Minibinder substitutions against a Hint domain-containing protein

A leucine on a loop stands out at this site, a greasy side chain on a surface that also carries glycines, glutamates and several arginines. The target is a Hint domain-containing protein from Pseudorhodobacter, and the binder is a helical minibinder of 76 residues.

Target sequence: MTYHTALFEPTSARLSEGIVAGTTVLTLSGEKRVEALKVGDRIITRSGARSLRAVRQIVYPAVNLVSISAAAFGVEQPQENILVLPDQGVLIRGQRAKALCGVAQAVIAARELTDGEFIRMETHFTASVFALEFDHPEVIIADGIELTCTPATVAA

Starting binder: MSSSAESREKKRAIVRGLRRFPIGTEDWLEELLGVSDETFRKALRAELSYAEDEGFDPNFIRLLRDALEFLEEENR

In silico complex, binder last:
Amino acid sequence: MTYHTALFEPTSARLSEGIVAGTTVLTLSGEKRVEALKVGDRIITRSGARSLRAVRQIVYPAVNLVSISAAAFGVEQPQENILVLPDQGVLIRGQRAKALCGVAQAVIAARELTDGEFIRMETHFTASVFALEFDHPEVIIADGIELTCTPATVAA
Amino acid sequence: MSSSAESREKKRAIVRGLRRFPIGTEDWLEELLGVSDETFRKALRAELSYAEDEGFDPNFIRLLRDALEFLEEENR
């Protein structure tokens, strides 16, 4: 007799950071949808190409997400609408950071970037959400947006 | 050997990653998408040598080195 374990753990874990299925992530092998990533994939990060150590997936029955419209931060930033958890860290730099924060770069939670029009809080009745784990805090490139991946033991 | 489409995807991803650094090579890097795989690797190796000599951003150098190592391992 063989028993199946569910693919998600809704009662034991909450993700602080995460991106929704369908979002593409930049790797040395090309752009890959987050749900297709595997442990050991070489993810392009701001600190080099890092080996993915773990992927956590939770299928939420109801969840608040931040929708970031295509081009909300500039040309191809993001390339398409993306959905992230509200506490997802977004690295903003260059002219955008100067305009928003008066600094050269900043990590800002997605919920703090909402403007009610191009970056919006949305309630979804279900979503498959992924969190990527590395040996150290990293910044990945997802659809042209730089997103933080904070290890669980150092999550802010 | 991987298909030419897969090869182009790898080169495009590497170039897009490297272009995130404001180092003045952004347009030149895009031109590399049209060259042979061998020429692409040679150009990245030359850029790595130049970047190390000129003291470029360590994270740019790290990504460039990691990308070259990845491509050279596949070419073994």

All structures and effects on binding here are computed, and none is measured. The starting binder meets the target mainly through helices 1 and 4, both of which touch that leucine, target L28. Each step makes substitutions in the baseline, the best binder so far.

1. The predicted affinity class for N59D is compromised. In the baseline, binder N59 on helix 4 rests against target R46 and S47, while the variant has no reliable bound arrangement. An acid might seem a natural partner for the arginine, but the cost of stripping water from a carboxylate may outweigh that attraction. N59 stays.

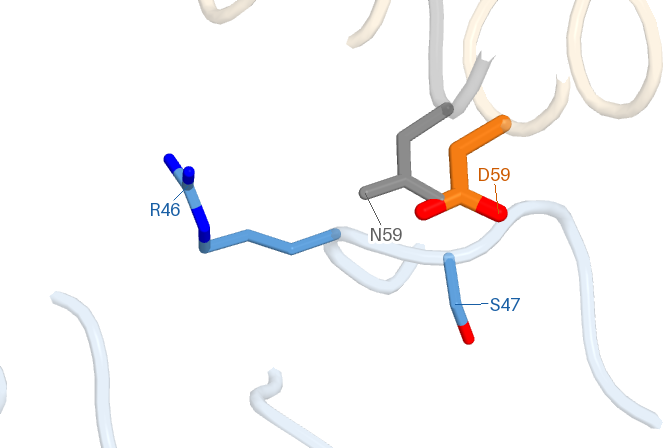
N59D beside target R46 and S47, with the old side chain gray, the new one orange and target residues blue. Here and below, any dashes link polar atoms that lie close in one sampled model; the text follows the consensus of the predictions, so the two can differ.

2. Owing to I14W+R16Q, the complex is predicted to weaken. On binder helix 1, I14 lies against target L28, and R16 forms a salt bridge with target E31. The variant cannot be placed with confidence. Crowding by tryptophan or loss of the charge pair could be responsible, and this step does not separate them. Neither substitution is kept.

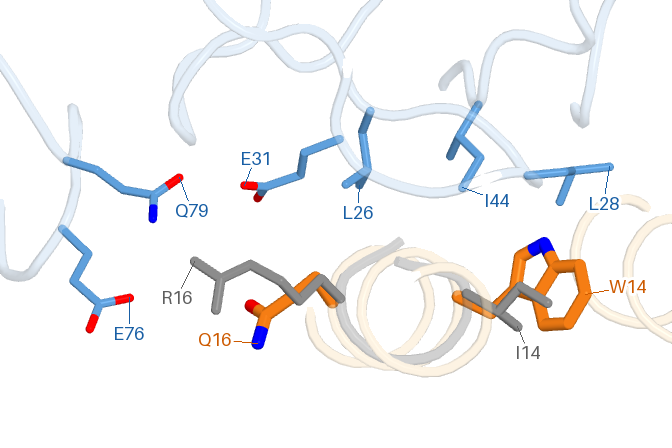
I14W+R16Q laid onto the baseline pose, near target L26, L28, E31 and I44.

3. Next to the baseline, the D66V variant is expected to bind the target worse. Binder D66 on helix 4 touches target A49 and hydrogen-bonds to its backbone. A valine side chain cannot make that bond, which may be why no convincing complex emerges. D66 is retained.

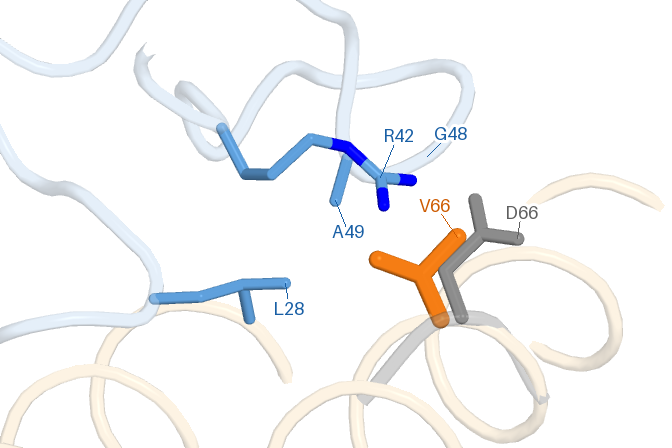
D66V overlaid on the baseline pose, with target L28, R42, G48 and A49.

4. R20Y is annotated as affinity-enhancing in the prediction. Binder R20 on helix 1 forms a salt bridge with target E146, but also sits near the like charge of target R93. Tyrosine gives up the bridge, keeps the packing against target I141 and E146 and the hydrogen bond to the G144 backbone, and adds packing against G144. Its own backbone bonds to target R46 in place of R93. Elsewhere, binder L63 reaches target A49, and binder D66 gains a salt bridge with target R42. A neutral ring plausibly covers this patch without the repulsion. R20Y enters the baseline.

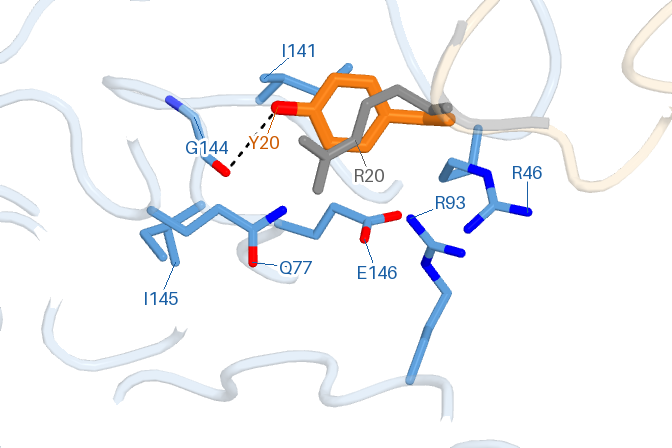
R20Y among target R46, R93, I141, G144 and E146.

5. For E47L, the computed affinity class is severely compromised. Binder E47 on helix 3 has no lasting contact with the target, yet the leucine variant lacks a dependable pose. The contacts do not explain this, though an effect on the binder's own fold is possible. E47 stays.

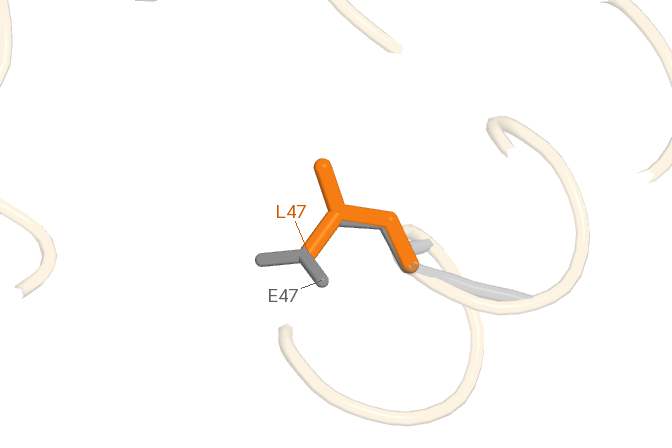
E47L laid onto the baseline pose, with no target residue near enough to draw.

6. With L63Y, the modelled complex strengthens. Binder L63 on helix 4 lies against target I44, G48 and A49, and tyrosine keeps the first two. Helix 1 contacts also change: binder E9 gains target G30, binder K10 loses target S29, and binder A13 loses target L26 and G30. A flat ring may sit well over target G48, but this mixed exchange offers no clear cause. L63Y is carried forward.

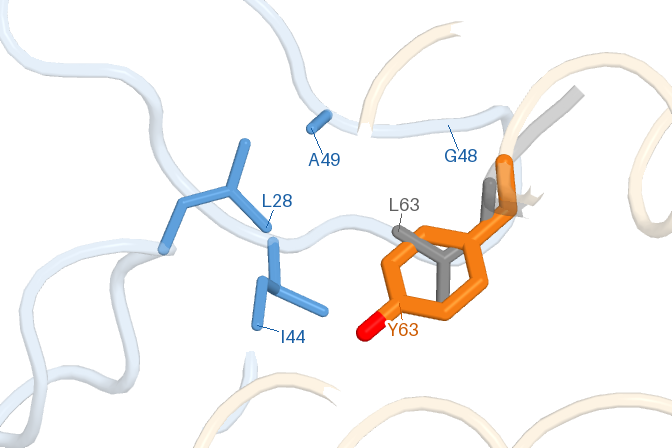
L63Y with target L28, I44, G48 and A49.

7. Compared with the baseline, the D66I variant is predicted to bind far worse. Binder D66 now has both the salt bridge to target R42 and the hydrogen bond to the target A49 backbone. Isoleucine can supply neither, and the binder's placement becomes uncertain. As with valine, a branched hydrocarbon seems unsuited to this polar spot, and the substitution is dropped.

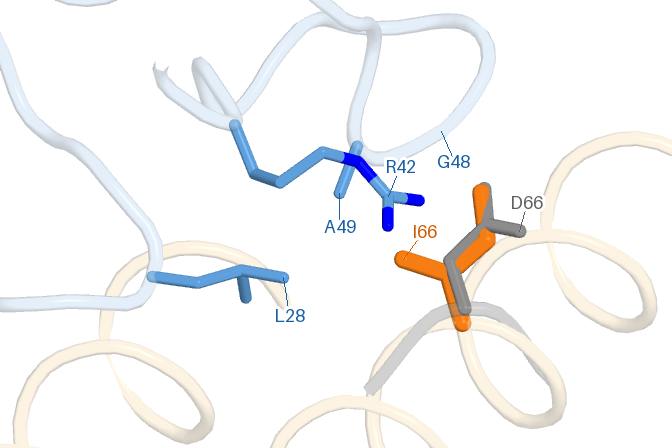
D66I superimposed on the baseline pose, beside target L28, R42, G48 and A49.

8. The computed annotation for K10R+Y63L is affinity-reducing. Binder K10 on helix 1 only grazes target L28 and S29, whereas arginine settles against S29. The restored binder L63 regains target A49. Target G30 recovers its contact with binder A13 and loses the one with binder E9. Undoing step 6 could account for the decline, so the arginine is not necessarily at fault. The baseline keeps K10 and Y63.

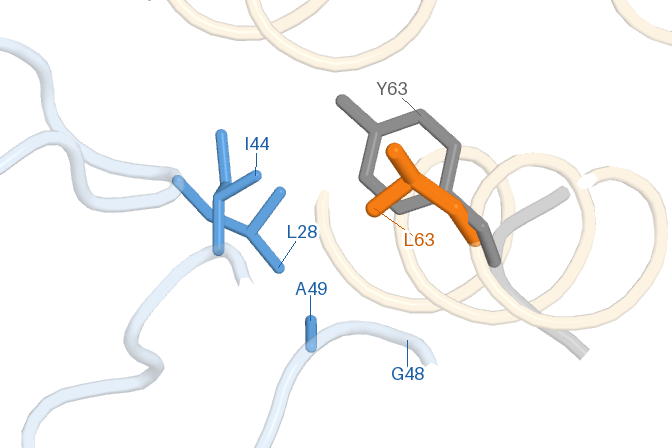
The Y63L part of K10R+Y63L, with target L28, I44, G48 and A49.

9. V35T falls in the improved class of predicted affinity. This binder loop position makes no steady contact with the target as either valine or threonine. The one new contact lies elsewhere, between binder A13 and target L28. Threonine is similar in size but more polar and may suit the loop better, although the contacts give no direct explanation. V35T joins the baseline.

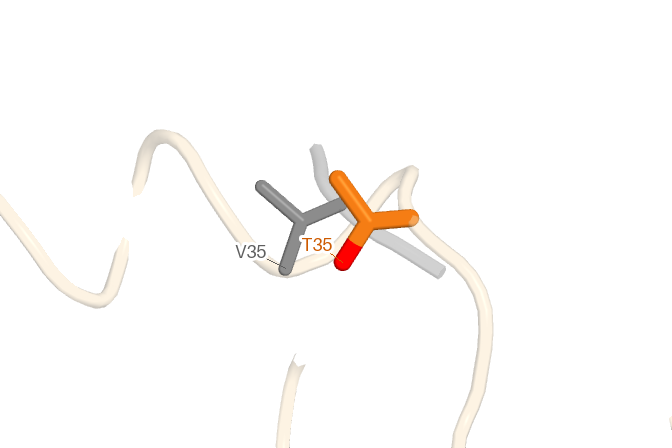
V35T, with no target residue close enough to show.

10. Owing to N59E, the complex is expected to weaken sharply. Binder N59 touches target S47 in this baseline, and glutamate leaves no trustworthy pose. Acids of both lengths have now lost here, which points more to charge than to reach. N59 remains.

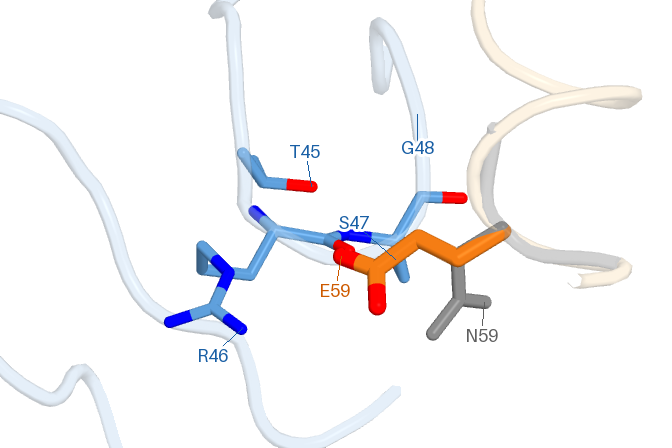
N59E laid onto the baseline pose, beside target T45, R46, S47 and G48.

11. Next to the baseline, the E9R+Y63L variant is predicted to bind better. Binder E9 on helix 1 rests on target G30, while arginine merely brushes S29 and G30. Binder L63 again adds target A49 to I44 and G48. Binder K10, A13 and Y20 gain packing against target S29, G30 and G144, respectively, while binder A13 loses target L28 and binder F70 loses target R42. Since leucine trailed tyrosine earlier, E9R may be the helpful part, perhaps by putting a positive charge in the vicinity of target E31, but it is not tested alone. Both substitutions are kept.

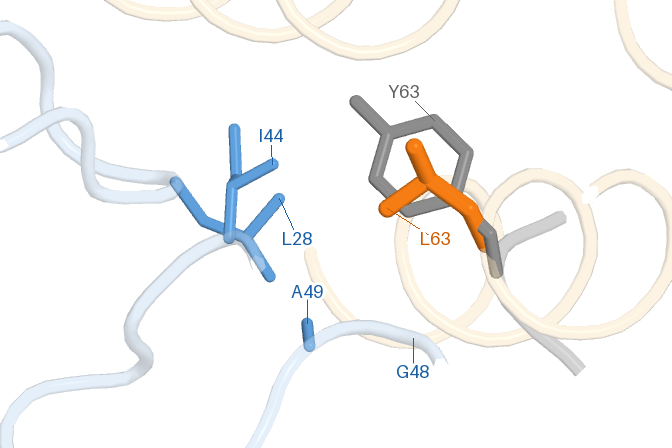
The Y63L part of E9R+Y63L, with target L28, I44, G48 and A49.

12. The prediction marks D66N as strongly affinity-reducing. Binder D66 holds its hydrogen bond to the target A49 backbone, and the asparagine variant finds no well-defined position. An amide of nearly the same shape does not stand in for the acid, so the carboxylate itself appears to matter, even though this baseline shows no salt bridge to target R42. D66 stays.

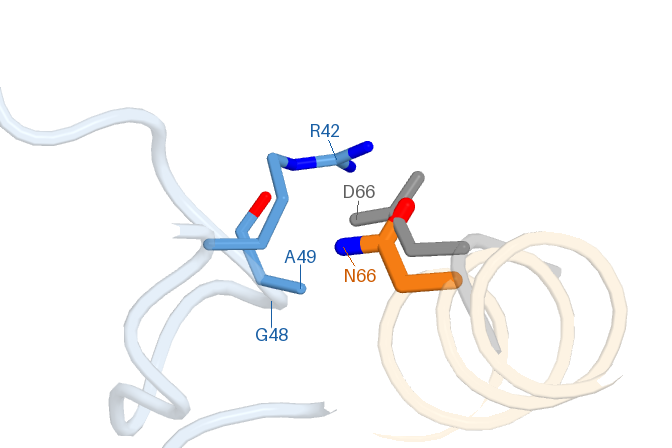
D66N overlaid on the baseline pose, with target R42, G48 and A49.

13. The modelled affinity class for A13M is heavily compromised. Binder A13 on helix 1 fits against target L26 and G30, whereas the methionine variant has no credible bound pose. A methyl group lets the helix approach closely, and a longer side chain probably lacks room. A13 is retained.

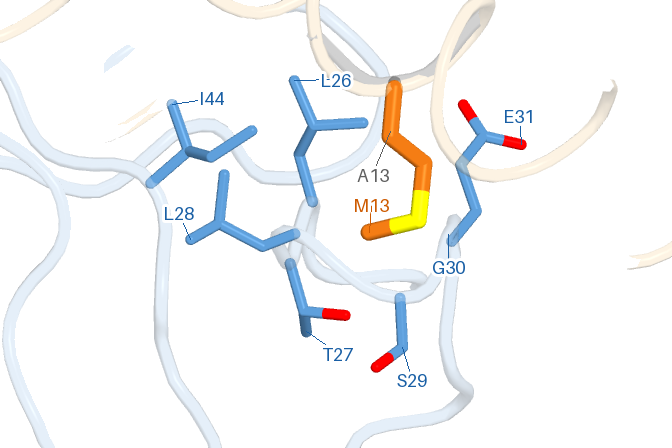
A13M superimposed on the baseline pose, near target L26, L28, G30 and I44.

14. As a result of Y20D, the predicted complex weakens greatly. Binder Y20 covers target I141, G144 and E146 and makes hydrogen bonds with R46 and G144. With aspartate, the binder cannot be positioned reliably. Losing the ring and bringing an acid near target E146 are both likely costs. Y20 stays.

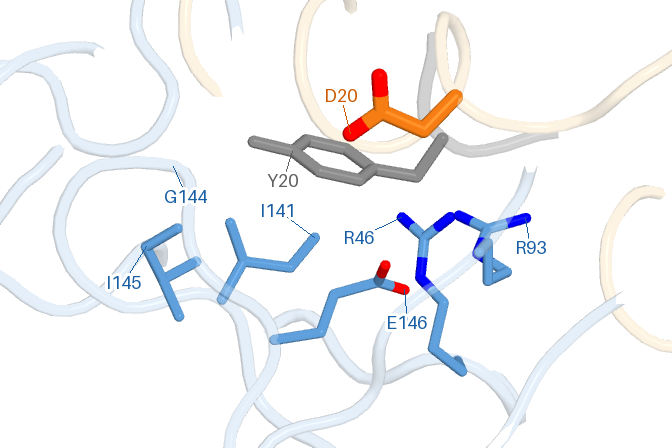
Y20D among target R46, R93, I141, G144 and E146.

15. Set against the baseline, the R16Q variant is expected to bind about equally well. Binder R16 gives up its salt bridge with target E31, and glutamine leans on target L26 instead. The bridge thus seems replaceable, which makes I14W the likelier cause of the loss in step 2, although the baseline has since changed. R16Q is not adopted.

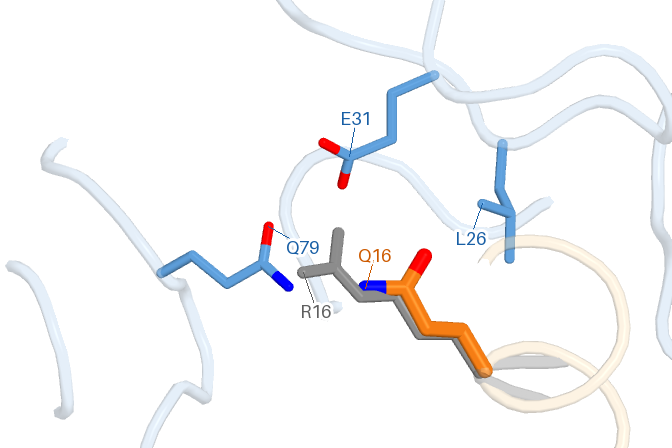
R16Q with target L26, E31 and Q79.

16. The predicted annotation for W28Y+R62Q is affinity-enhancing. Binder position 28 on helix 2 has no persistent target contact before or after, and binder position 62 on helix 4 touches target G48 either way. Binder R9 now packs against target S29 and G30, and binder F70 regains target R42. Binder K10 and A13 lose target S29 and G30, respectively, and binder N59 loses a hydrogen bond to the target R46 backbone. In the starting design, binder R62 lies near target R50, so glutamine may ease repulsion, but neither substitution is isolated. Both are carried forward.

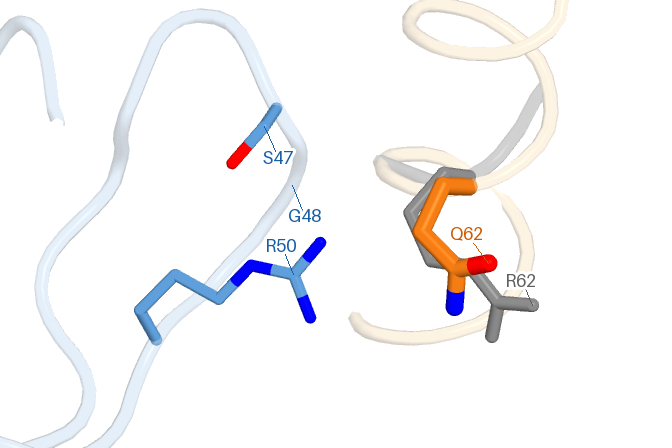
The R62Q part of W28Y+R62Q, with target S47, G48 and R50.

17. For A67F, the predicted affinity class is severely compromised. Binder A67 on helix 4 makes only glancing contact with target L28, and phenylalanine yields no dependable complex. Although a ring could suit leucine chemically, the space is probably too small for it. A67 stays.

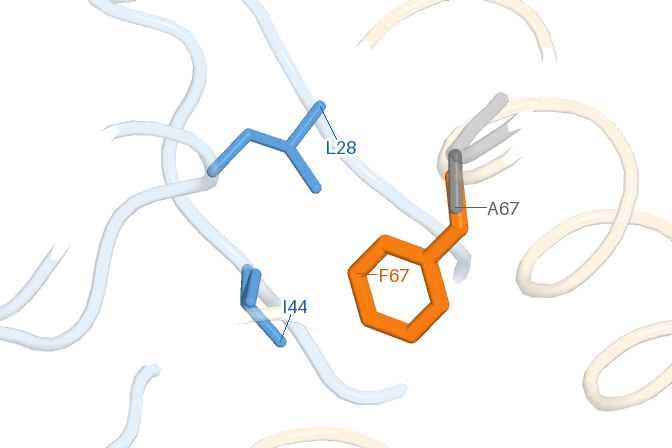
A67F laid onto the baseline pose, beside target L28 and I44.

The best design overall is the baseline from step 16, which carries E9R+R20Y+W28Y+V35T+R62Q, with binder position 63 back at leucine. It is predicted to bind far better than the starting design, and its interface is modelled with confidence.

Final binder: MSSSAESRRKKRAIVRGLRYFPIGTEDYLEELLGTSDETFRKALRAELSYAEDEGFDPNFIQLLRDALEFLEEENR

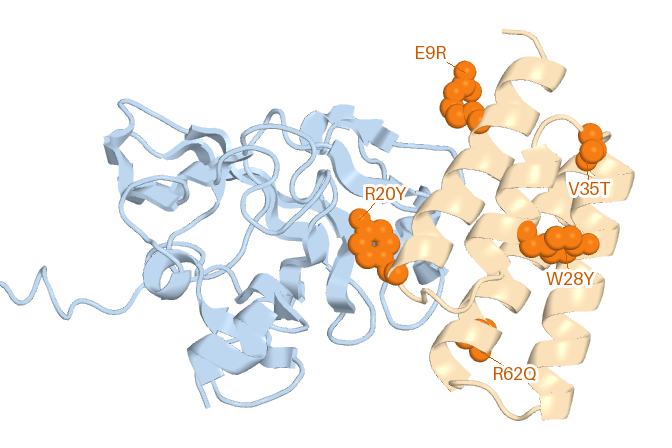
The whole final complex, with the target pale blue, the binder pale orange and side chains that differ from the start as orange spheres.

The predictions favor a binder that grips this target with helices 1 and 4. On helix 1, they prefer tyrosine at position 20, over target I141, G144 and E146, and a small residue at 13, while 16 accepts arginine or glutamine. On helix 4, they prefer aspartate at 66 for the target A49 backbone and neutral asparagine at 59 beside target R46 and S47. Leucine or tyrosine at binder position 63 covers target I44 and G48. Binder F21 and F70 add packing but are untested. Binder T35 appears to help indirectly, and R9, Y28 and Q62 are supported only as parts of paired substitutions.

The predictions disfavor acids at binder positions 20 and 59, hydrocarbon or amide replacements for D66, and added bulk at 13, 67 and probably 14, near the target's L28 loop. They also disfavor leucine in place of binder E47, so a position without target contacts is not automatically free to change.